# Mutating a minibinder against an NlpC/P60 domain-containing protein

The starting design is a 63-residue minibinder that lays a helix, a loop and a strand against an NlpC/P60 domain-containing protein from Acetobacteraceae. All structures and binding outcomes here come from computation, not from experiment.

The target sequence: MPADGATVAAEARLWIGTPWHHQARLRSVGVDCGGLVVGVARDLGLPLDDYPPGYGRHPDGRSLRAWIEARFTRIAAMEEGAMPLMEFTPGLPQHVGIVTRLAGGWGLVHAWAQLRRVVEHPITDDWTARICRDGAGPLVYRLPGIV

The starting binder: MKSLEELLDIYFKILKRAKEKGLKVKSEDMFVSKENGESMLFFNEKSKFYKKLKTIYDEILKE

Here is the predicted structure of the unmutated complex.
């Protein structure tokens, strides 16, 4: 059965509570934002077998987006199971997570270093503002291998 | 033990009441996570709204 966005979101929710660790990707042991996405993909048997560079504490502004666009499909709008590319410093793409569907809109599951764990919360205006953009719109992606 | 869906519903109820009280709550102030195998709402002790959010949560639970 091919995985879809709802399956990605459900799998990401299994990671909630996993402690944050730099460059980690082990559910319930330790994970960072890229490791969460890779871990979810591996859990589902999706074709994503390497670790993204250039994010977290010391982003370089380009490597993460390049890694993503070589592997993921860019989509025009948010959808369940999507991966938004985000920044905490303008111009420095450095963070990712998995979009979930909520009764009142979209949620985000992500490994958040500030909170030292994988969390879920709604995507409020301040998070929408953190989604990176270019001339074609927001940088939101679909994981490889899903329908 | 509350399901993730129930916790997120409570999250929105807290946000609504916090907004009515003029509190500008951010995601780092309150979020869903898991500890010792149990999903729950977390309230950040460093948040300036910590006690107020806990009080609102307790009030909602009694309804």
């Amino acid at each position: 059965m091919p995985a879809d966005g709802a399956t990605v979101a459900a799998e990401a929710r299994l990671w909630i509570g996993t402690p944050w660790h730099h460059q980690a990707r082990l559910r319930s042991v330790g994970v960072d934002c890229g490791g969460l996405v890779v871990g979810v993909a591996r859990d589902l048997g999706l074709p994503l077998d390497d670790y993204p560079p250039g994010y977290g504490r010391h982003p370089d502004g380009r490597s993460l987006r390049a890694w993503i666009e070589a592997r993921f499909t860019r989509i025009a709008a948010m959808e369940e199971g999507a991966m938004p590319l985000m920044e905490f410093t303008p111009g420095l793409p450095q963070h990712v997570g998995i979009v979930t569907r909520l009764a009142g809109g979209w949620g985000l599951v992500h490994a958040w270093a500030q909170l030292r764990r994988v969390v879920e919360h709604p995507i409020t205006d301040d998070w929408t503002a953190r989604i990176c953009r270019d001339g074609a719109g927001p940088l939101v992606y679909r994981l490889p291998g899903i329908v | 033990m509350k399901s993730l869906e129930e916790l997120l519903d409570i999250y929105f109820k807290i946000l609504k009441r916090a907004k009515e009280k003029g509190l500008k709550v951010k995601s780092e102030d309150m979020f869903v996570s898991k500890e010792n195998g149990e999903s729950m709402l977390f309230f950040n002790e460093k948040s300036k709204f910590y006690k107020k959010l806990k009080t609102i949560y307790d009030e909602i639970l009694k309804e």

From the binder's first helix, Leu4 touches target Arg13 and Ile16, Leu8 meets Leu102 and Glu120, Tyr11 meets His121 and Pro122, and Phe12 meets Leu102 and Pro122. In the loop, binder Ser27 lies against target Trp112 and hydrogen-bonds to His121 and Trp127.

Along the first strand, binder Phe31 rests on target Leu115 and Val119, Val32 pairs backbones with Glu120, Ser33 hydrogen-bonds to the backbone of Gly17 and Val118, and Lys34 touches Ile16. Each variant mutates the best binder so far, called the parent, and is compared with it.

## Phe12 to Asp and Phe31 to His

What happens when both these phenylalanines turn polar? The variant is a poorer predicted binder. Asp12 loses hold of target Leu102 and Pro122, while His31 stays on Leu115 and Val119. Elsewhere, binder Glu28 gains a salt bridge to target Arg130, and Ser27 loses its hydrogen bond to His121. This variant cannot divide the blame between the mutations.

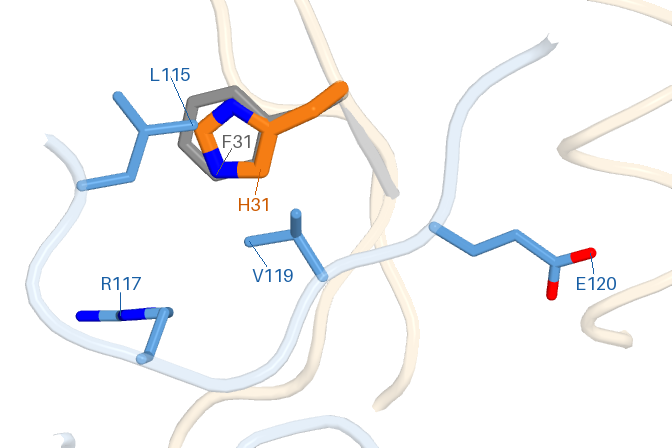
Phe31 to His near target Leu115 and Val119, with the old side chain gray, the new one orange and target residues blue. Only one of the repeated predictions is pictured each time, with dashes for its possible hydrogen bonds; the description keeps to bonds found in a majority of the models.

## Phe31 to Lys

Can a flexible, positive side chain stand in for the ring? Predicted binding is greatly reduced. Phe31 covered target Leu115 and Val119, but with lysine the binder finds no reliable placement. These nonpolar residues probably offer too little compensation for burying a charge.

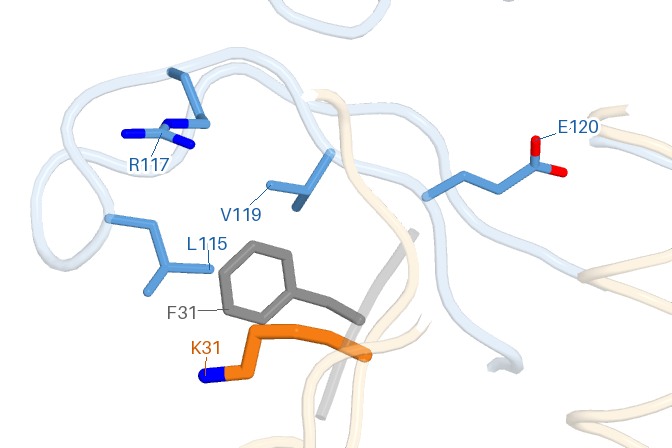
Phe31 to Lys, with target Leu115, Arg117 and Val119.

## Phe12 to Tyr and Phe31 to Ile

What about adding a hydroxyl in the helix and a branched side chain in the strand? This is a much poorer predicted binder. Tyr12 trades target Leu102 and Pro122 for Gly104. Ile31 keeps Leu115 and Val119 and adds His121. The displaced helix contact, the missing ring at 31, or both could be responsible.

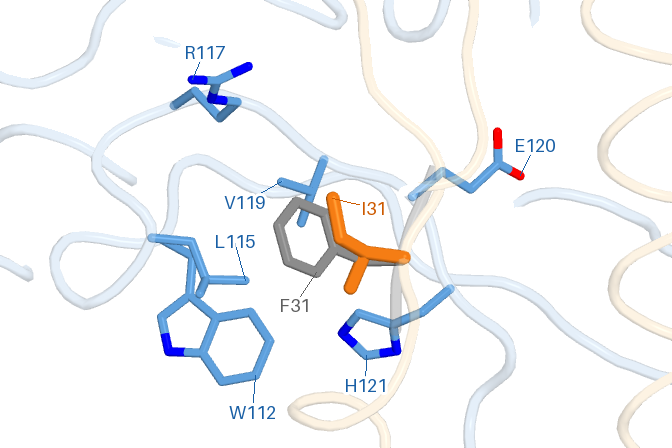
Phe31 to Ile, with target Leu115, Val119 and His121.

## Phe31 to Glu

How does a negative charge fare here? Predicted binding falls sharply, and no dependable bound arrangement replaces the one with Phe31 on target Leu115 and Val119. Together with lysine, this suggests that the patch rejects either charge.

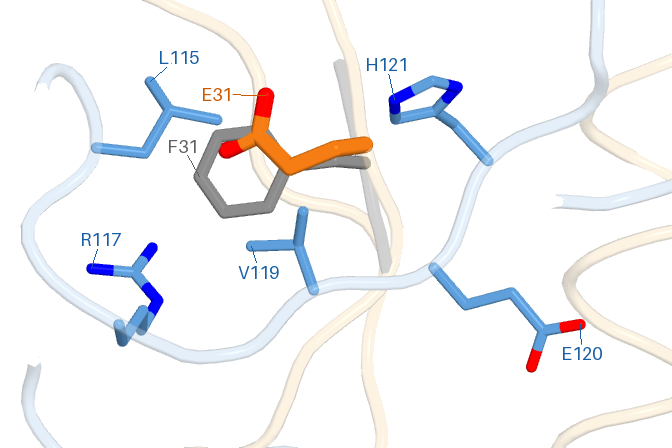
Phe31 to Glu, with target Leu115, Arg117 and Val119.

## Phe31 to His

What does histidine do on its own? Predicted binding is reduced, though less than with lysine or glutamate. His31 retains target Leu115 and Val119, and binder Glu28 again reaches target Arg130, but Ser27 loses its His121 hydrogen bond and its packing against Trp127. A smaller, more polar ring appears to be only a partial substitute.

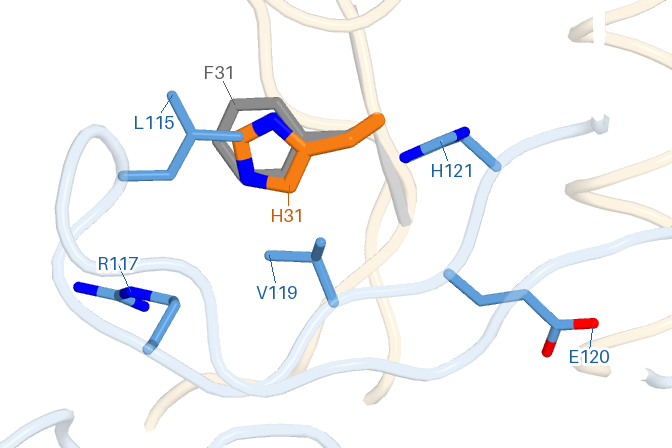
Phe31 to His, with target Leu115, Val119 and His121.

## Leu8 to Ala

What if this helix side chain shrinks to a methyl group? The result is a poorer predicted binder. Leucine reached target Leu102 and Glu120, whereas alanine only grazes Leu102. Binder Leu4 also slips off target Ile16. The likely cost is lost packing under the helix.

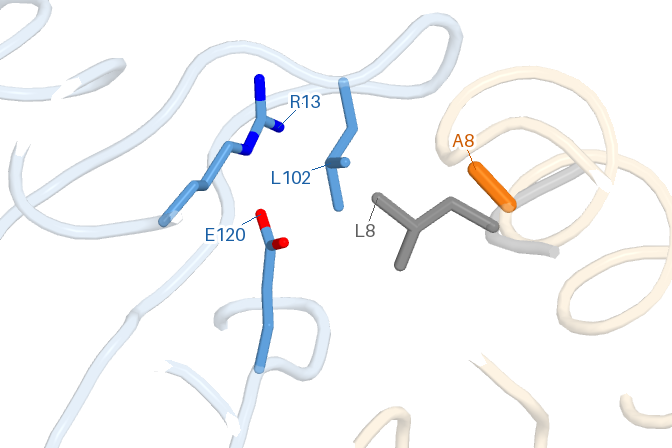
Leu8 to Ala, with target Leu102 and Glu120.

## Phe31 to Leu

Is being hydrophobic enough at position 31? Predicted binding is greatly reduced. The model no longer settles on a complex, although leucine should suit target Leu115 and Val119 chemically. Since histidine does less harm, a flat aromatic shape seems to matter beyond hydrophobicity.

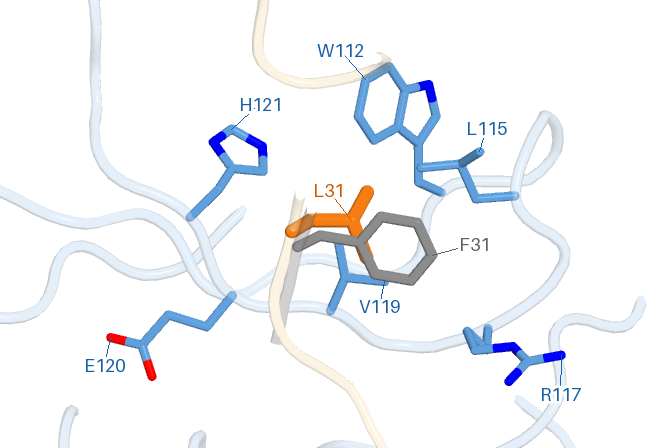
Phe31 to Leu, with target Trp112, Leu115 and Val119.

## Leu4 to Lys

How does a charge near the start of the helix behave? It makes a poorer predicted binder. Leu4 touched target Arg13 and Ile16, and Lys4 keeps only Arg13. Losing a nonpolar contact while bringing two positive groups together could explain the decline.

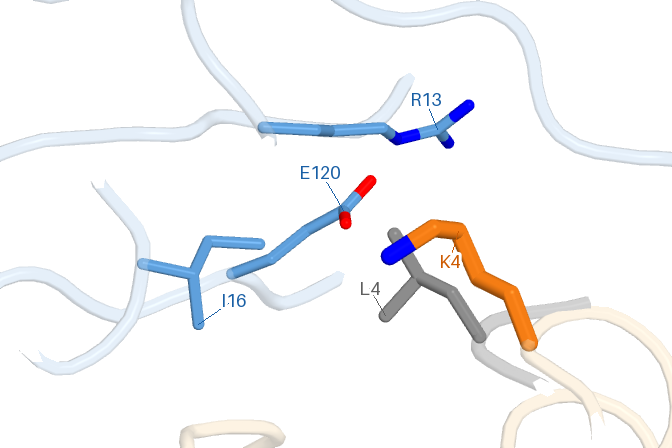
Leu4 to Lys, with target Arg13 and Ile16.

## Glu35 to Tyr

Does an aromatic ring farther along the strand matter? Predicted binding is essentially unchanged. Glu35 only brushed target Arg117, and Tyr35 finds no lasting partner, so the position appears peripheral. The starting design remains the parent.

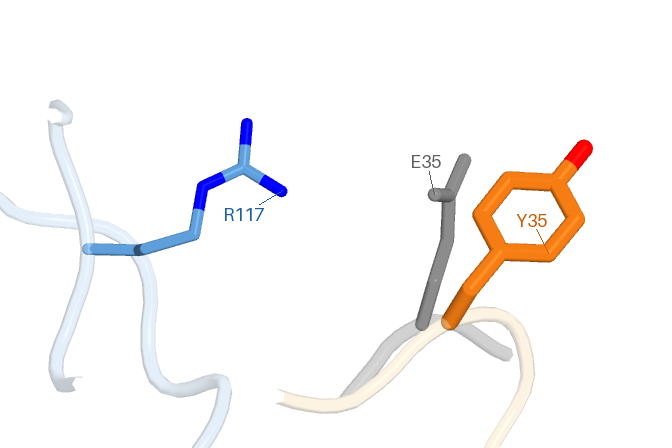
Glu35 to Tyr, with target Arg117.

## Lys34 to Arg

What comes of exchanging one positive side chain for another? Predicted binding is improved, and this variant becomes the parent. Arg34 keeps lysine's contact with target Ile16 and adds hydrogen bonds to the backbone of Leu14 and Ile16. Its guanidinium group can donate to several carbonyl oxygens at once, which plausibly anchors this end of the strand.

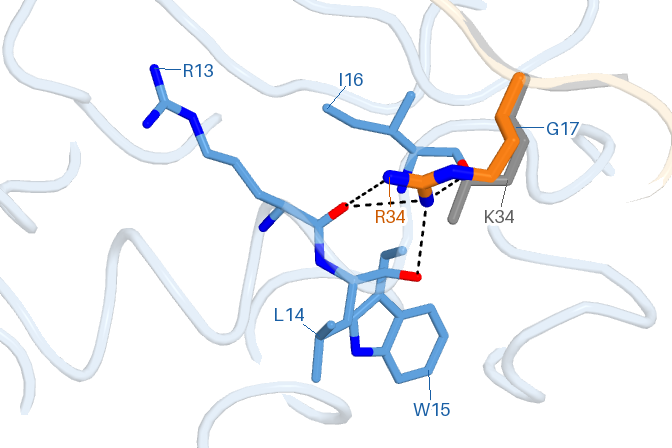
Lys34 to Arg, with target Arg13, Leu14 and Ile16.

## Ser27 to Tyr

Can the loop carry a large ring? The variant is a far poorer predicted binder, with no trustworthy placement on the target. Serine fitted among target Trp112, His121 and Trp127, hydrogen-bonding to the latter two. Tyrosine is probably too bulky for that space.

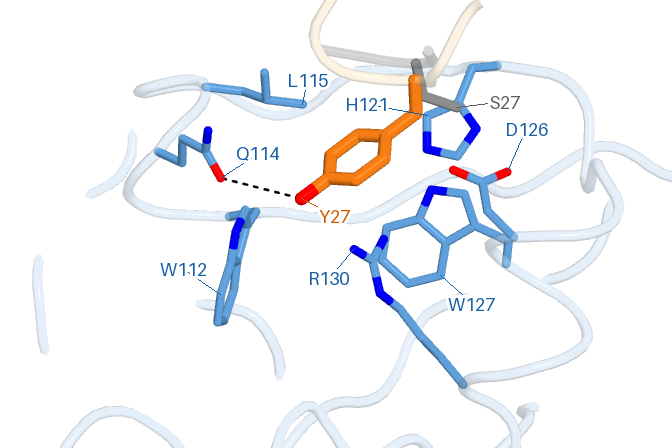
Ser27 to Tyr, with target Trp112, His121 and Trp127.

## Ser27 to Pro

And a compact, rigid residue in the same place? Predicted binding is reduced. Pro27 nestles against target Trp112, His121, Thr124 and Trp127 but lacks serine's hydrogen bonds, and binder Tyr11 loses target His121. In this parent, the added packing apparently does not cover those losses.

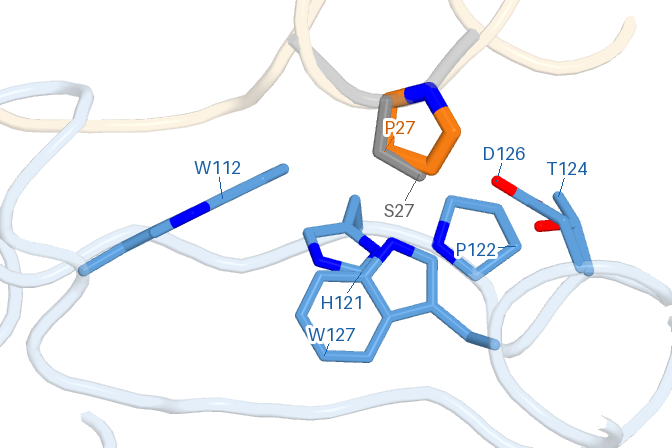
Ser27 to Pro, with target Trp112, His121, Thr124 and Trp127.

## Ser27 to Gly and Val32 to Met

What if the loop loses a side chain while the strand gains a longer one? Predicted binding drops steeply. Gly27 gives up serine's hydrogen bonds and only skims target Trp112, Leu115 and His121. Met32 preserves valine's packing and backbone pairing with target Glu120. The contacts point toward the emptied loop site, but neither mutation is isolated.

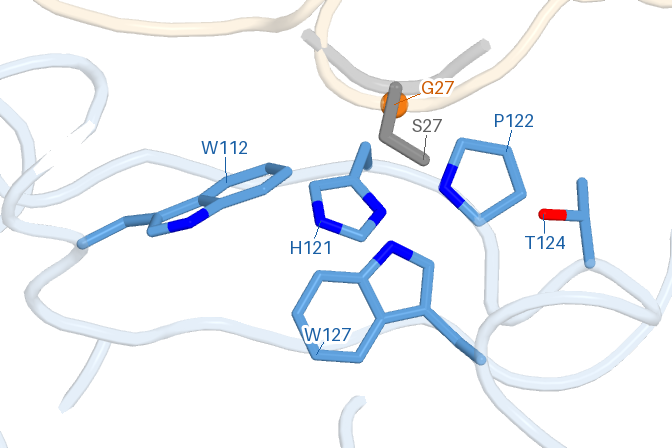
Ser27 to Gly, with target Trp112, His121 and Trp127.

## Phe31 to Arg and Arg34 to Gln

Can the strand carry its arginine at 31, with glutamine at 34? This is a far poorer predicted binder, and its position on the target is uncertain. It removes both the ring on target Leu115 and Val119 and the guanidinium beside Leu14 and Ile16. Earlier charges at 31 were very damaging alone, so we learn little about glutamine.

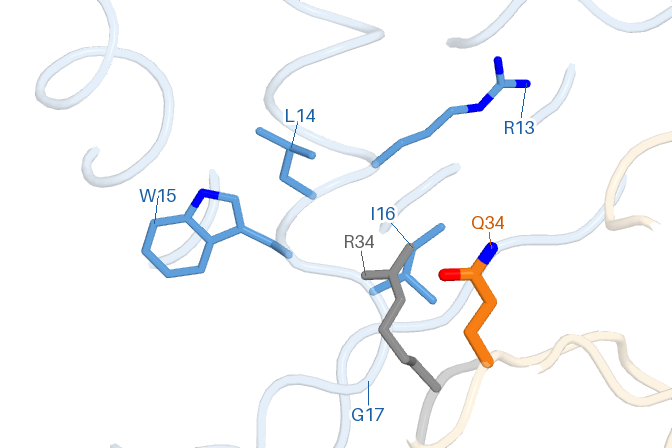
Arg34 to Gln, with target Arg13, Leu14 and Ile16.

## Leu8 to Trp

What does a much larger side chain do on the helix? It gives a better predicted binder, which becomes the parent. Trp8 keeps target Leu102 and Glu120 and extends to His121 and Pro122. Some packing disappears: binder Leu4 on target Ile16, Tyr11 on His121, and Val32 on Glu120. The broad indole seemingly more than compensates, consistent with the loss seen for alanine.

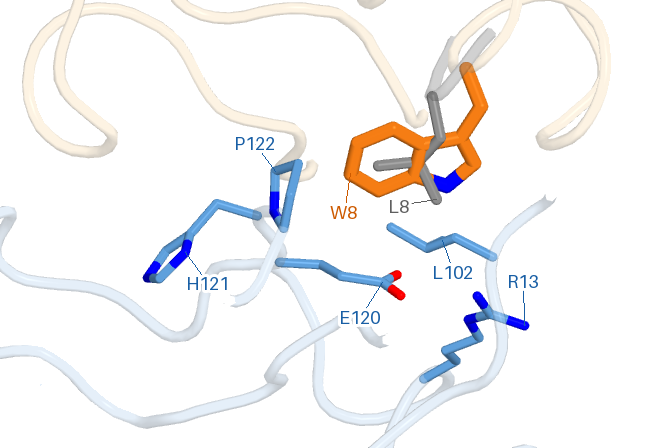
Leu8 to Trp, with target Leu102, Glu120, His121 and Pro122.

## Ser33 to Asp

How does an acid beside a target arginine fare? Predicted binding is reduced. Asp33 forms a salt bridge with target Arg117 but gives up serine's hydrogen bond to the Val118 backbone, and binder Phe42 loses Arg117. The ion pair appears to be worth less than the contacts it displaces.

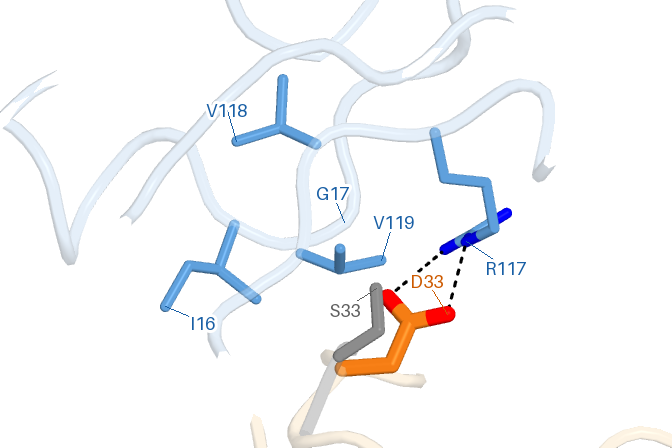
Ser33 to Asp, with target Arg117 and Val118.

## Val32 to His and Arg34 to Leu

What about histidine and leucine along this strand? Predicted binding is much reduced. His32 retains the backbone pairing with target Glu120 and packs against it and Ile16. Leu34 also touches Ile16 but cannot make arginine's hydrogen bonds, which in this parent reach the backbone of Arg13, Leu14 and Ile16. Their loss is a likely cause, though histidine may contribute.

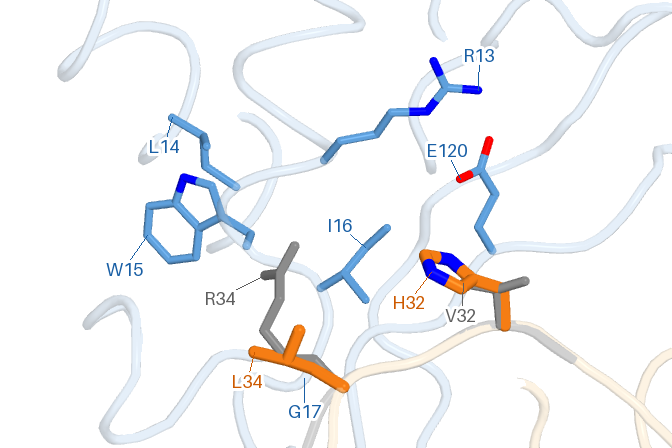
Val32 to His and Arg34 to Leu, with target Arg13, Leu14, Ile16 and Glu120.

## Ser27 to Pro and Ser39 to Leu

What happens when the loop proline comes with a leucine on the second strand? Predicted binding is improved, and both mutations are kept. Pro27 trades serine's hydrogen bond to target Trp127 for packing across Trp112, His121, Thr124 and Trp127. Leu39 reaches target Ile16, where serine had no stable partner, while binder Arg34 loses its bond to Leu14.

Proline alone was unfavorable earlier, so leucine may supply the gain. However, the parent has since acquired Trp8, and leucine is never tested alone, so the credit belongs to the pair.

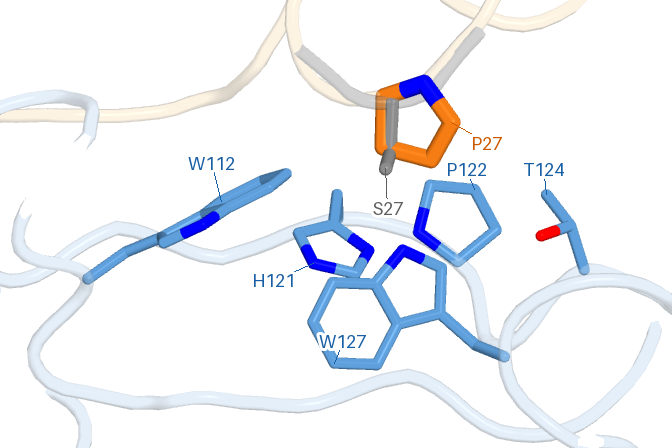
Ser27 to Pro, with target Trp112, His121, Thr124 and Trp127.

## What the target asks of a binder

The best design combines Leu8 to Trp, Ser27 to Pro, Lys34 to Arg and Ser39 to Leu. It is a far better predicted binder than the start, with a confidently modelled interface.

Its sequence: MKSLEELWDIYFKILKRAKEKGLKVKPEDMFVSRENGELMLFFNEKSKFYKKLKTIYDEILKE

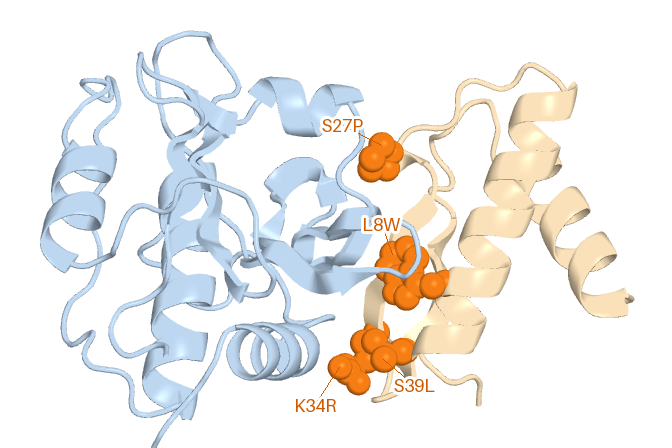
The final complex, with the target pale blue, the binder pale orange and side chains that differ from the start as orange spheres.

On the binder's helix, the predictions favor tryptophan at 8, spanning target Leu102 and Glu120 to Pro122, and leucine over lysine at 4, beside Arg13. Phe12 stays on target Leu102 and Pro122, though it is never mutated alone. Loop position 27 needs a compact side chain among the target's aromatic rings: serine, or proline in the company of Trp8 and Leu39.

Along the binder's strand, the predictions favor phenylalanine at 31 over target Leu115 and Val119, with Val32 maintaining the backbone pairing to Glu120. They prefer serine at 33 and arginine at 34, both hydrogen-bonding to target backbone, with Leu39 nearby on target Ile16.

The changes to avoid, by these predictions, are charged or aliphatic residues at 31, a bulky ring at 27, a tiny side chain at 8, and any trade of the backbone-directed hydrogen bonds at 33 and 34 for a salt bridge or packing alone.